Nanobody design against Stage II sporulation protein E

The target was Stage II sporulation protein E from the Terrabacteria group, possibly a single domain of it.

Target sequence: MNTDDKIKNLLIFSGTPSDSSEDFEYAEFFKNFVGKKIICGGSTASYISRELKIPIKMPNAKMSIDGLPPSFVMDGVNLVTEGVLTLSKAVEYLKTERVIGIDNPAGKLVEFLIDSDFISFVVGTGLNMNKINVLKLKSRKEIIDEIVLILQKKYSKKVSVQYIQ

Starting nanobody, numbered sequentially along the chain like the target: QVQLVESGGGLVQAGGSLRLSCAASGFIYDIFIMRWYRQAPGKEREWVAAIFAIQDGTYYADSVKGRFTISRDNAKNTVYLQMNSLKPEDTAVYYCNVRAQQGSSIAENYWGQGTQVTVSA

In silico complex, binder last:
């Protein structure tokens, strides 16, 4: 099988810029990225939807049964999930090598991660932490740092991560 | 010490061209975005163009599309702005901006001191 001509690039947006004047710039970058595209976070999906004029839709009535928030659909985006809870479950799957065949948003996220050659994360680190910390969860940055390390060390992926505020 | 030094500004007649350069020195960080902004007297600073390290994507404000081209030289950590078909409305101080990150730290914005561009009628 000749796959050398098909570099699999993945872009993941999670979190928003603190300065909303930058929303258009990041949304245009997201739109024009050549590869698969994932959004992890409701606020992230909202600003991309607004800037690109792409509505956020529920797929069908099926909801996750693993306690994870449901995923959504946006034209031109391969997966749209909730943020911290879904990313945290993805860490668990990556650590335990449960990376194929899991029918929930975190399982789908992990399948994209494992299928990709180059993975780029663009991560907002803004004020949403106060609400999420009430749920005793790690911050978005902490979870993404862990994912990046696991992908690099355990799965030998090429990973770029940019944290913005 | 991180420094951004703009050059290439000056006085030019309408319809003319200038090429701005911004050299980044002291960067041992991962550069994510290199940008140009401008500020005319009495106006707010406005975004002009950006180039992303990821896939070298370039993006422009509507007011400059088709006239301005942003590019970079990774070996020199330098970003350029080629400005063609200049108009008096392009008169401003042009600022270089770089968003760069060290390891897993939060990316920071770095600003140059600016270079004056004046377009005479």
């Amino acid at each position: 099988m000749n796959t050398d001509d098909k570099i699999k690039n993945l872009l993941i947006f999670s979190g928003t810029p603190s300065d909303s004047s930058e929303d258009f710039e990041y949304a245009e970058f997201f739109k024009n990225f050549v590869g698969k595209k994932i959004i992890c976070g409701g606020s992230t999906a909202s600003y991309i939807s607004r800037e690109l004029k792409i509505p956020i839709k529920m797929p069908n009535a099926k909801m996750s049964i693993d306690g994870l928030p449901p995923s959504f659909v946006m034209d031109g985006v391969n997966l749209v999930t909730e943020g911290v809870l879904t990313l945290s479950k993805a860490v668990e799957y990556l650590k335990t090598e449960r990376v194929i065949g899991i029918d929930n948003p975190a399982g789908k996220l992990v399948e994209f991660l494992i299928d990709s050659d180059f993975i780029s994360f663009v991560v907002g680190t803004g004020l949403n932490m106060n609400k999420i910390n009430v749920l005793k969860l790690k911050s978005r940055k902490e979870i993404i740092d862990e994912i990046v390390l696991i992908l690099q060390k355990k799965y030998s992926k090429k990973v770029s991560v940019q944290y913005i505020q | 010490q991180v420094q951004l030094v703009e050059s290439g500004g000056g006085l030019v007649q309408a319809g003319g061209s200038l090429r701005l350069s911004c050299a980044a020195s002291g960067f041992i960080y991962d550069i994510f975005i290199m940008r140009w902004y401008r500020q005319a007297p009495g106006k707010e600073r406005e975004w002009v163009a950006a180039i992303f390290a990821i896939q070298d994507g370039t993006y422009y404000a509507d007011s400059v599309k088709g006239r301005f081209t942003i590019s970079r030289d990774n070996a020199k950590n330098t970003v350029y702005l080629q400005m063609n078909s200049l108009k008096p409305e392009d008169t401003a101080v042009y600022y270089c901006n770089v968003r760069a990150q060290q390891g897993s730290s939060i990316a920071e914005n770095y600003w140059g001191q600016g270079t004056q561009v004046t377009v005479s009628a």

All structures and all effects of sequence changes described here were computational predictions, not measurements.

Step 1. Q55->K + S104->G ranked far lower than the starting nanobody, which remained the parent sequence. Q55 in CDR2 had rested against target F33 and V34 and hydrogen-bonded to the V34 backbone, while the backbone of S104 in CDR3 had bonded to target K141. The variant could not be placed reliably, so its contacts were unknown. A charge beside hydrophobic residues or a more flexible CDR3 could each have been costly.

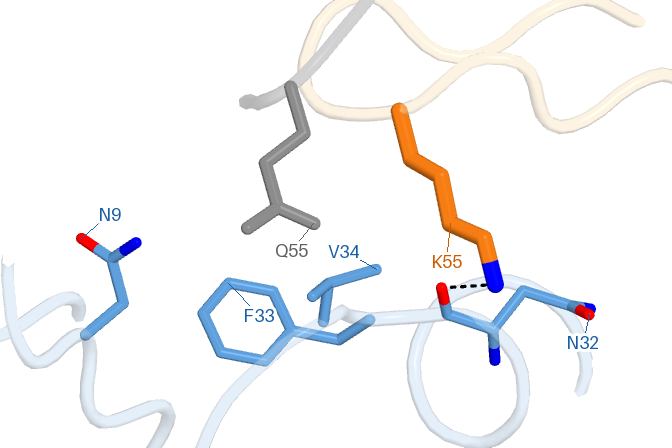
Q55->K near target N32, F33 and V34, with the old side chain gray, the new one orange and target residues blue. Here and below, any dashes link polar atoms that lie close in one sampled model; the discussion ignores those that don't recur across predictions.

Step 2. With I54->V + I106->V, predicted binding was weaker, and the parent sequence was kept. Each replacement removed one carbon. In CDR2, V54 still touched target F29 and F33, perhaps less snugly. In CDR3, position 106 moved from target T125 and K141 to I164 and Q165. Either thinner packing or this shift may have mattered.

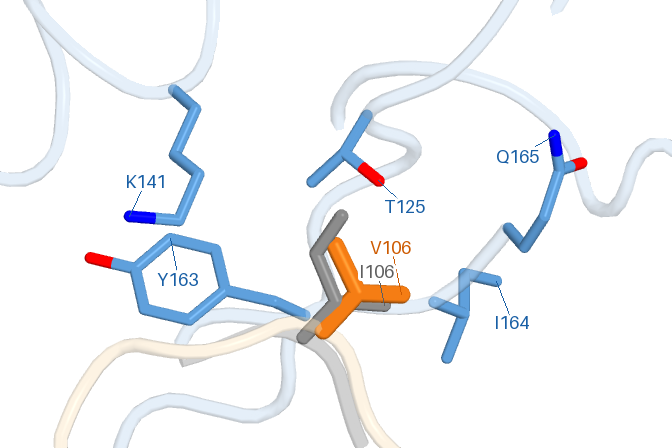
I106->V with target T125, K141, I164 and Q165.

Step 3. F32->L + G57->S ranked higher and became the parent sequence. In CDR1, leucine kept the contact that phenylalanine had made with target Q162, so an aromatic ring appeared unnecessary there. In CDR2, G57 had no lasting target contact, whereas S57 grazed target F29. Serine may have steadied the loop, but these small differences did not clearly explain the gain.

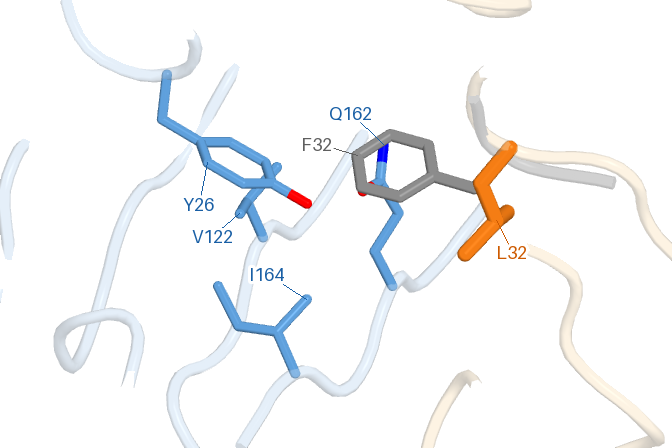
F32->L beside target Y26, Q162 and I164.

Step 4. D30->R strengthened predicted binding and was carried forward. The CDR1 aspartate had made no persistent contact, and arginine only brushed target S160. More changed elsewhere. Framework W47 gained a hydrogen bond to target E25, and binder S105 settled against target Y163 with a backbone-to-backbone bond. Binder Q101 lost its bond to the Y163 backbone, S104 its bond to target K141, and I106 its contact with target T125. The charge reversal may have suited a site with several glutamates, although R30 formed no salt bridge.

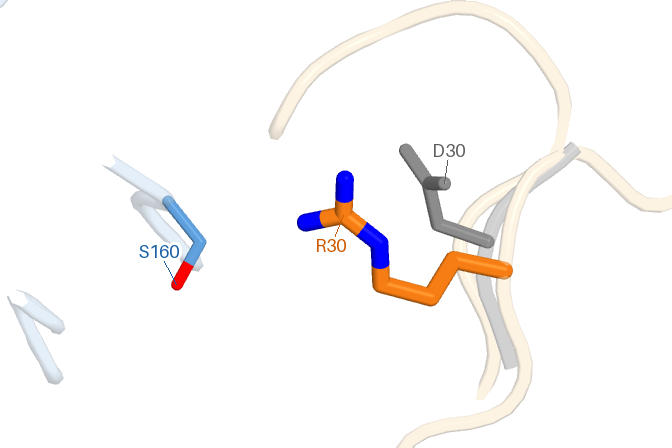
D30->R next to target S160.

Step 5. L32->G + R99->L ranked far lower, leaving the parent sequence unchanged, and no dependable complex emerged. Glycine removed the side chain that had met target Q162. R99 in CDR3 had formed a salt bridge with target E22, hydrogen-bonded to Y26 and touched I164. Leucine could supply neither polar interaction, a plausible cost that could not be separated from the loss at position 32.

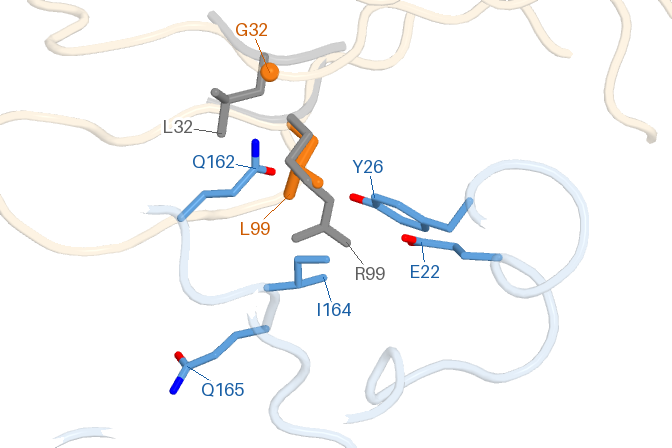
R99->L and L32->G laid onto the parent's pose, with target E22, Y26, Q162 and I164.

Step 6. F52->L alone made predicted binding much weaker and was discarded. The CDR2 phenylalanine had lain against E25, Y26 and F29 on a target helix, and the leucine variant had no trustworthy placement. Since leucine is also hydrophobic, the loss suggested that this spot needed the breadth and flatness of a ring to meet the target's aromatic side chains.

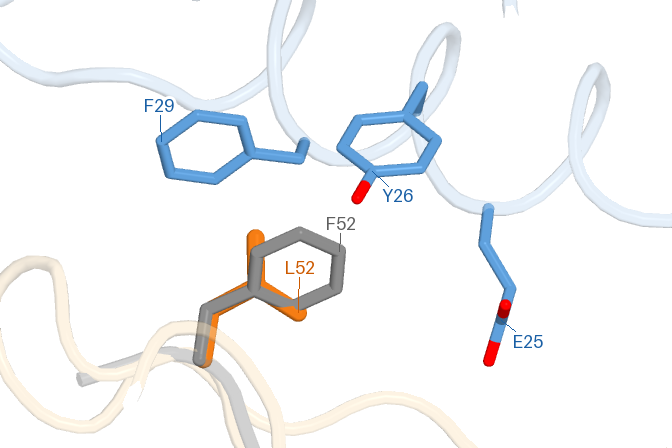
F52->L laid onto the parent's pose, facing target E25, Y26 and F29.

Step 7. S57->K + I106->G fell far below the parent sequence and was not kept. Binder S57 had only skimmed target F29, and I106 had leaned on target Q165. The variant's binding geometry was uncertain. Lysine brought a long, charged chain near an aromatic residue, while glycine removed a packing group and probably loosened CDR3. Either could have been responsible.

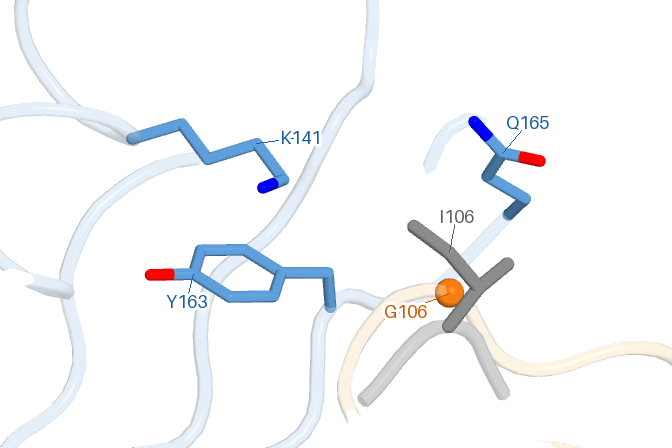
I106->G laid onto the parent's pose, near target K141, Y163 and Q165.

Step 8. For F52->I + I106->L, predicted binding was much weaker, so the parent sequence stood. The variant did not settle convincingly on the target. As in step 6, the ring that had covered target E25, Y26 and F29 was gone, making position 52 the likelier cause. However, the branching of the side chain beside target Q165 had changed as well.

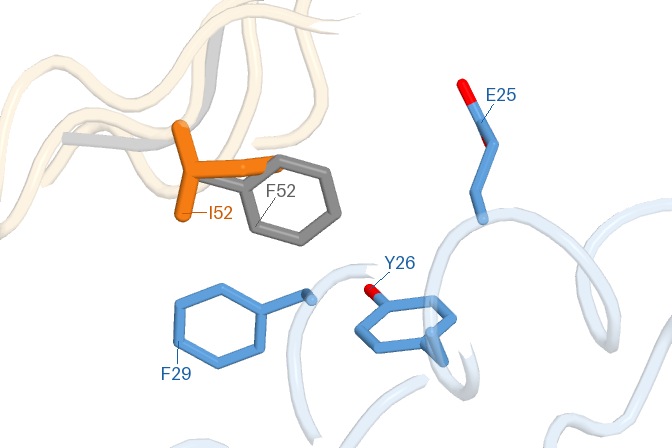
F52->I laid onto the parent's pose, with target E25, Y26 and F29.

Step 9. Y29->P + R99->K ranked higher, giving a new parent sequence. Neither tyrosine nor proline at CDR1 position 29 made steady target contact, though proline may have stiffened the loop. K99 preserved the salt bridge with target E22 and lay against Y26, giving up arginine's hydrogen bond to Y26 and its contact with I164. Binder R30 and Q101 gained bonds to the backbones of target V161 and Y163, respectively, and I106 returned to target T125. Meanwhile, binder S105 lost its packing and backbone bond with Y163, and A107 lost a backbone bond with target Q165. The benefit could not be assigned to either replacement alone.

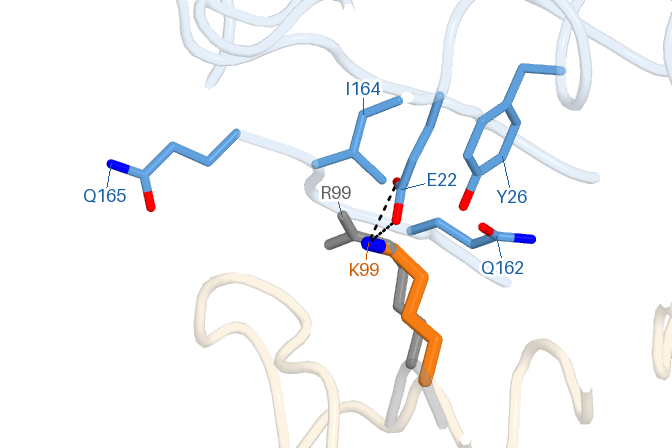
R99->K among target E22, Y26 and I164.

Step 10. L32->M + I106->L weakened predicted binding and was set aside. M32 still met target Q162, and L106 touched target T125, Y163 and Q165 just as isoleucine had. The unchanged contacts did not explain the decline. Methionine's flexibility or leucine's different branching may have given a poorer fit.

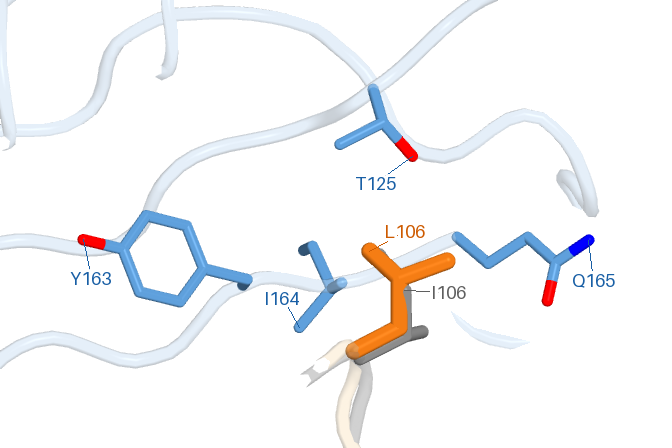
I106->L against target T125, Y163 and Q165.

Step 11. Q55->F + N109->H ranked far lower, with no reliable binding arrangement, and the parent sequence was retained. Phenylalanine might have seemed a match for target F33 and V34, but its side chain could not reproduce glutamine's hydrogen bond to the V34 backbone. N109 in CDR3 had bonded to target E22, an interaction the bulkier histidine may not have preserved. Both polar contacts were put at risk together.

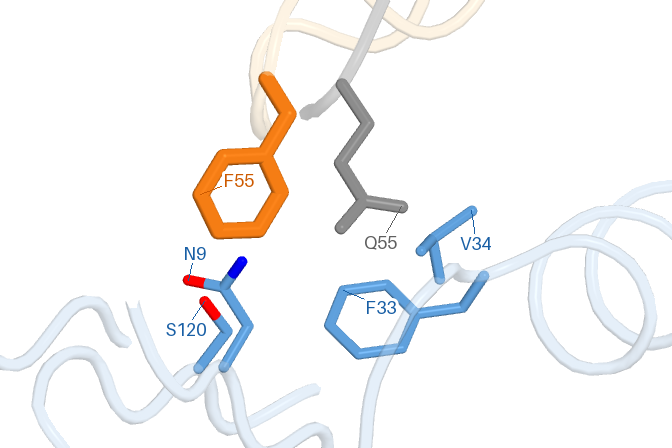
Q55->F near target F33 and V34.

Step 12. Predicted binding was weaker with I33->R + S105->G, and neither replacement was adopted. In CDR1, R33 traded isoleucine's contact with target Y26 for salt bridges with E22 and E25. Position 105 in CDR3 barely reached target Y163 before or after. Binder R35 and K99 had already engaged those glutamates in the parent sequence, so another positive charge may have added too little to repay the lost packing. Glycine's flexibility may also have contributed.

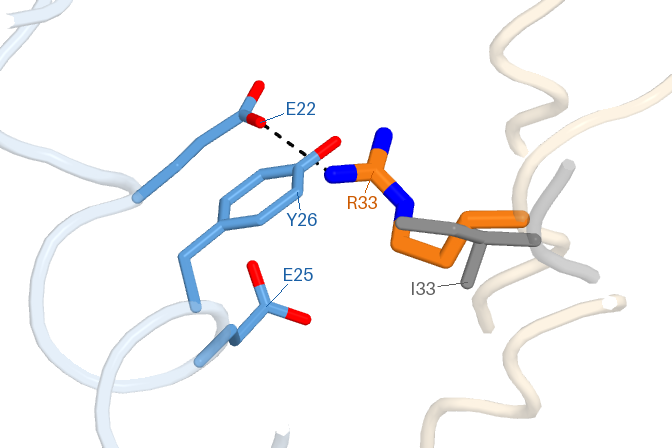
I33->R with target E22, E25 and Y26.

Step 13. R35->I + Y59->F dropped far down the ranking, and the parent sequence stayed. No credible complex was obtained. R35 in CDR1 had formed salt bridges with target E22 and E25, which isoleucine could not replace. Y59 in CDR2 had rested against target E28, and phenylalanine removed only its hydroxyl. The lost charge therefore seemed the likelier cause, although it was not tested alone.

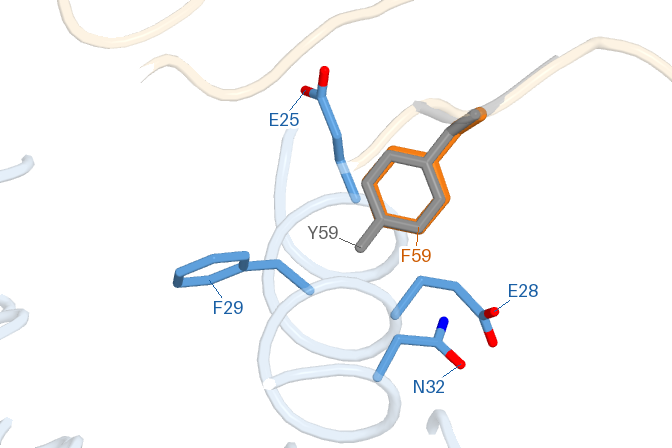
Y59->F laid onto the parent's pose, near target E28, F29 and N32.

Step 14. S104->W + A107->V made predicted binding much weaker and was rejected. Despite its size, W104 only grazed target K141 and Y163, as serine had. V107 pressed against target Y163 and Q165 but lacked alanine's backbone-to-backbone bond with Y163. Binder Q101 lost its bond to the target V161 backbone, and I106 left target T125 and Q165. In exchange, binder K99 bonded to target Y26, Q101 touched Y163, and the S105 backbone bonded to Q165. The added bulk appeared to have pushed CDR3 out of its close fit along the target strand.

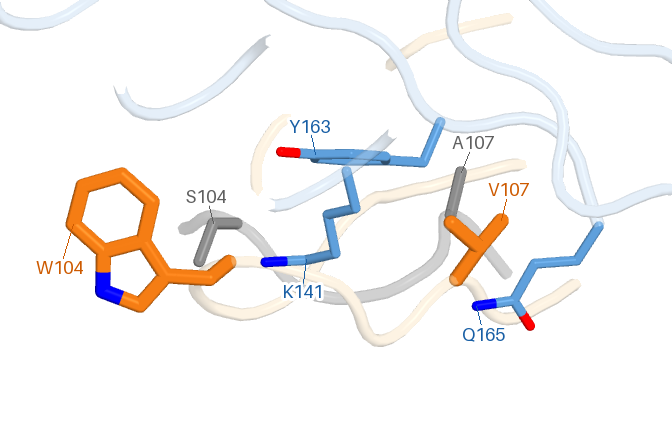
S104->W and A107->V beside target K141, Y163 and Q165.

Step 15. F52->I, this time alone, ranked far lower and was not carried forward. I52 still reached target F29 but no longer touched E25 or Y26, and binder N109 lost its hydrogen bond to target E22. This replacement could thus have accounted for the decline in step 8. Together with step 6, it suggested that branched aliphatic side chains could not span the patch that the ring had covered.

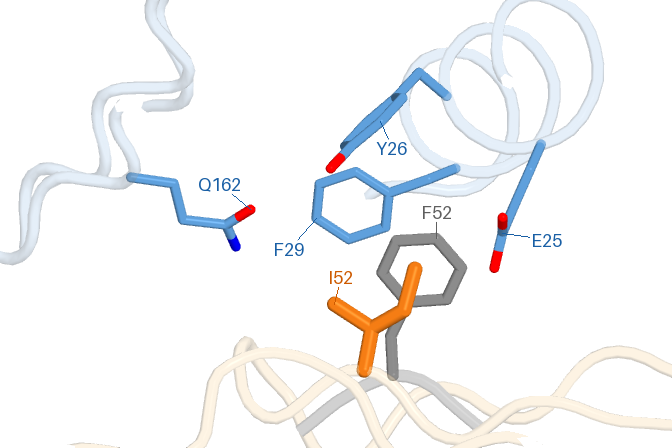
F52->I facing target E25, Y26 and F29.

Step 16. With Q55->L + A107->W, predicted binding was much weaker, and the parent sequence was unchanged. The variant's position on the target was unresolved. Leucine lacked the amide that had bonded to the target V34 backbone. Tryptophan added a large ring where A107 had come close enough to pair backbones with target Y163. Both echoed earlier losses, but their effects could not be separated.

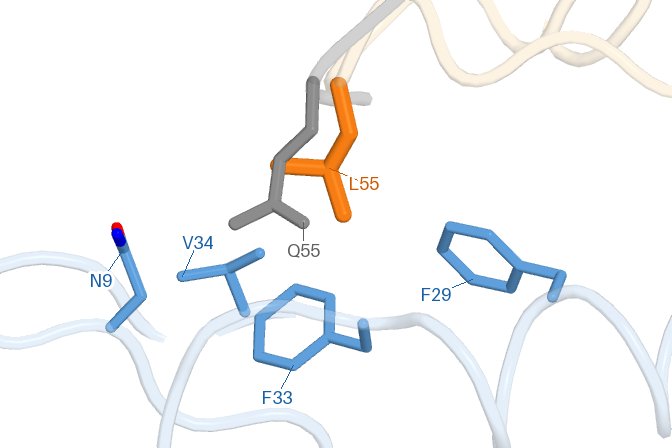
Q55->L laid onto the parent's pose, near target F29, F33 and V34.

The best design came from step 9 and carried Y29->P + D30->R + F32->L + G57->S + R99->K. It ranked far higher than the start, and its interface was predicted with confidence.

Final sequence: QVQLVESGGGLVQAGGSLRLSCAASGFIPRILIMRWYRQAPGKEREWVAAIFAIQDSTYYADSVKGRFTISRDNAKNTVYLQMNSLKPEDTAVYYCNVKAQQGSSIAENYWGQGTQVTVSA

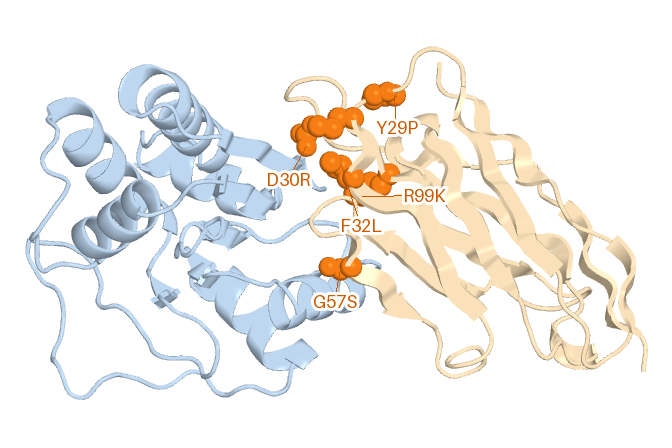
The final complex, with the target pale blue, the binder pale orange and side chains that differed from the start as orange spheres.

On the target's helical face, the predictions favored hydrophobic packing bordered by positive charge. Binder F52 against target E25, Y26 and F29 was the clearest requirement, with I33 meeting Y26, I54 meeting F29 and F33, and Y59 meeting E28. Binder R35 paired with target E22 and E25, position 99 reached E22 as either lysine or arginine, and N109 added a hydrogen bond to E22. Q55 offered both packing against target F33 and V34 and an amide for the V34 backbone.

Along the target strand, the predictions favored hydrogen bonds to the backbone: binder R30 to V161, Q101 to V161 and Y163, and the backbone of a small A107 to Y163. Medium-sized hydrophobic side chains completed this edge, with binder L32 at target Q162 and I106 at T125, Y163 and Q165.

The firmest warning was against trading F52 for leucine or isoleucine. Designs also ranked lower when they removed the charge at 35 or 99, replaced Q55 or I106, put arginine at 33, or added bulk at 104 and 107, although that evidence came only from paired replacements.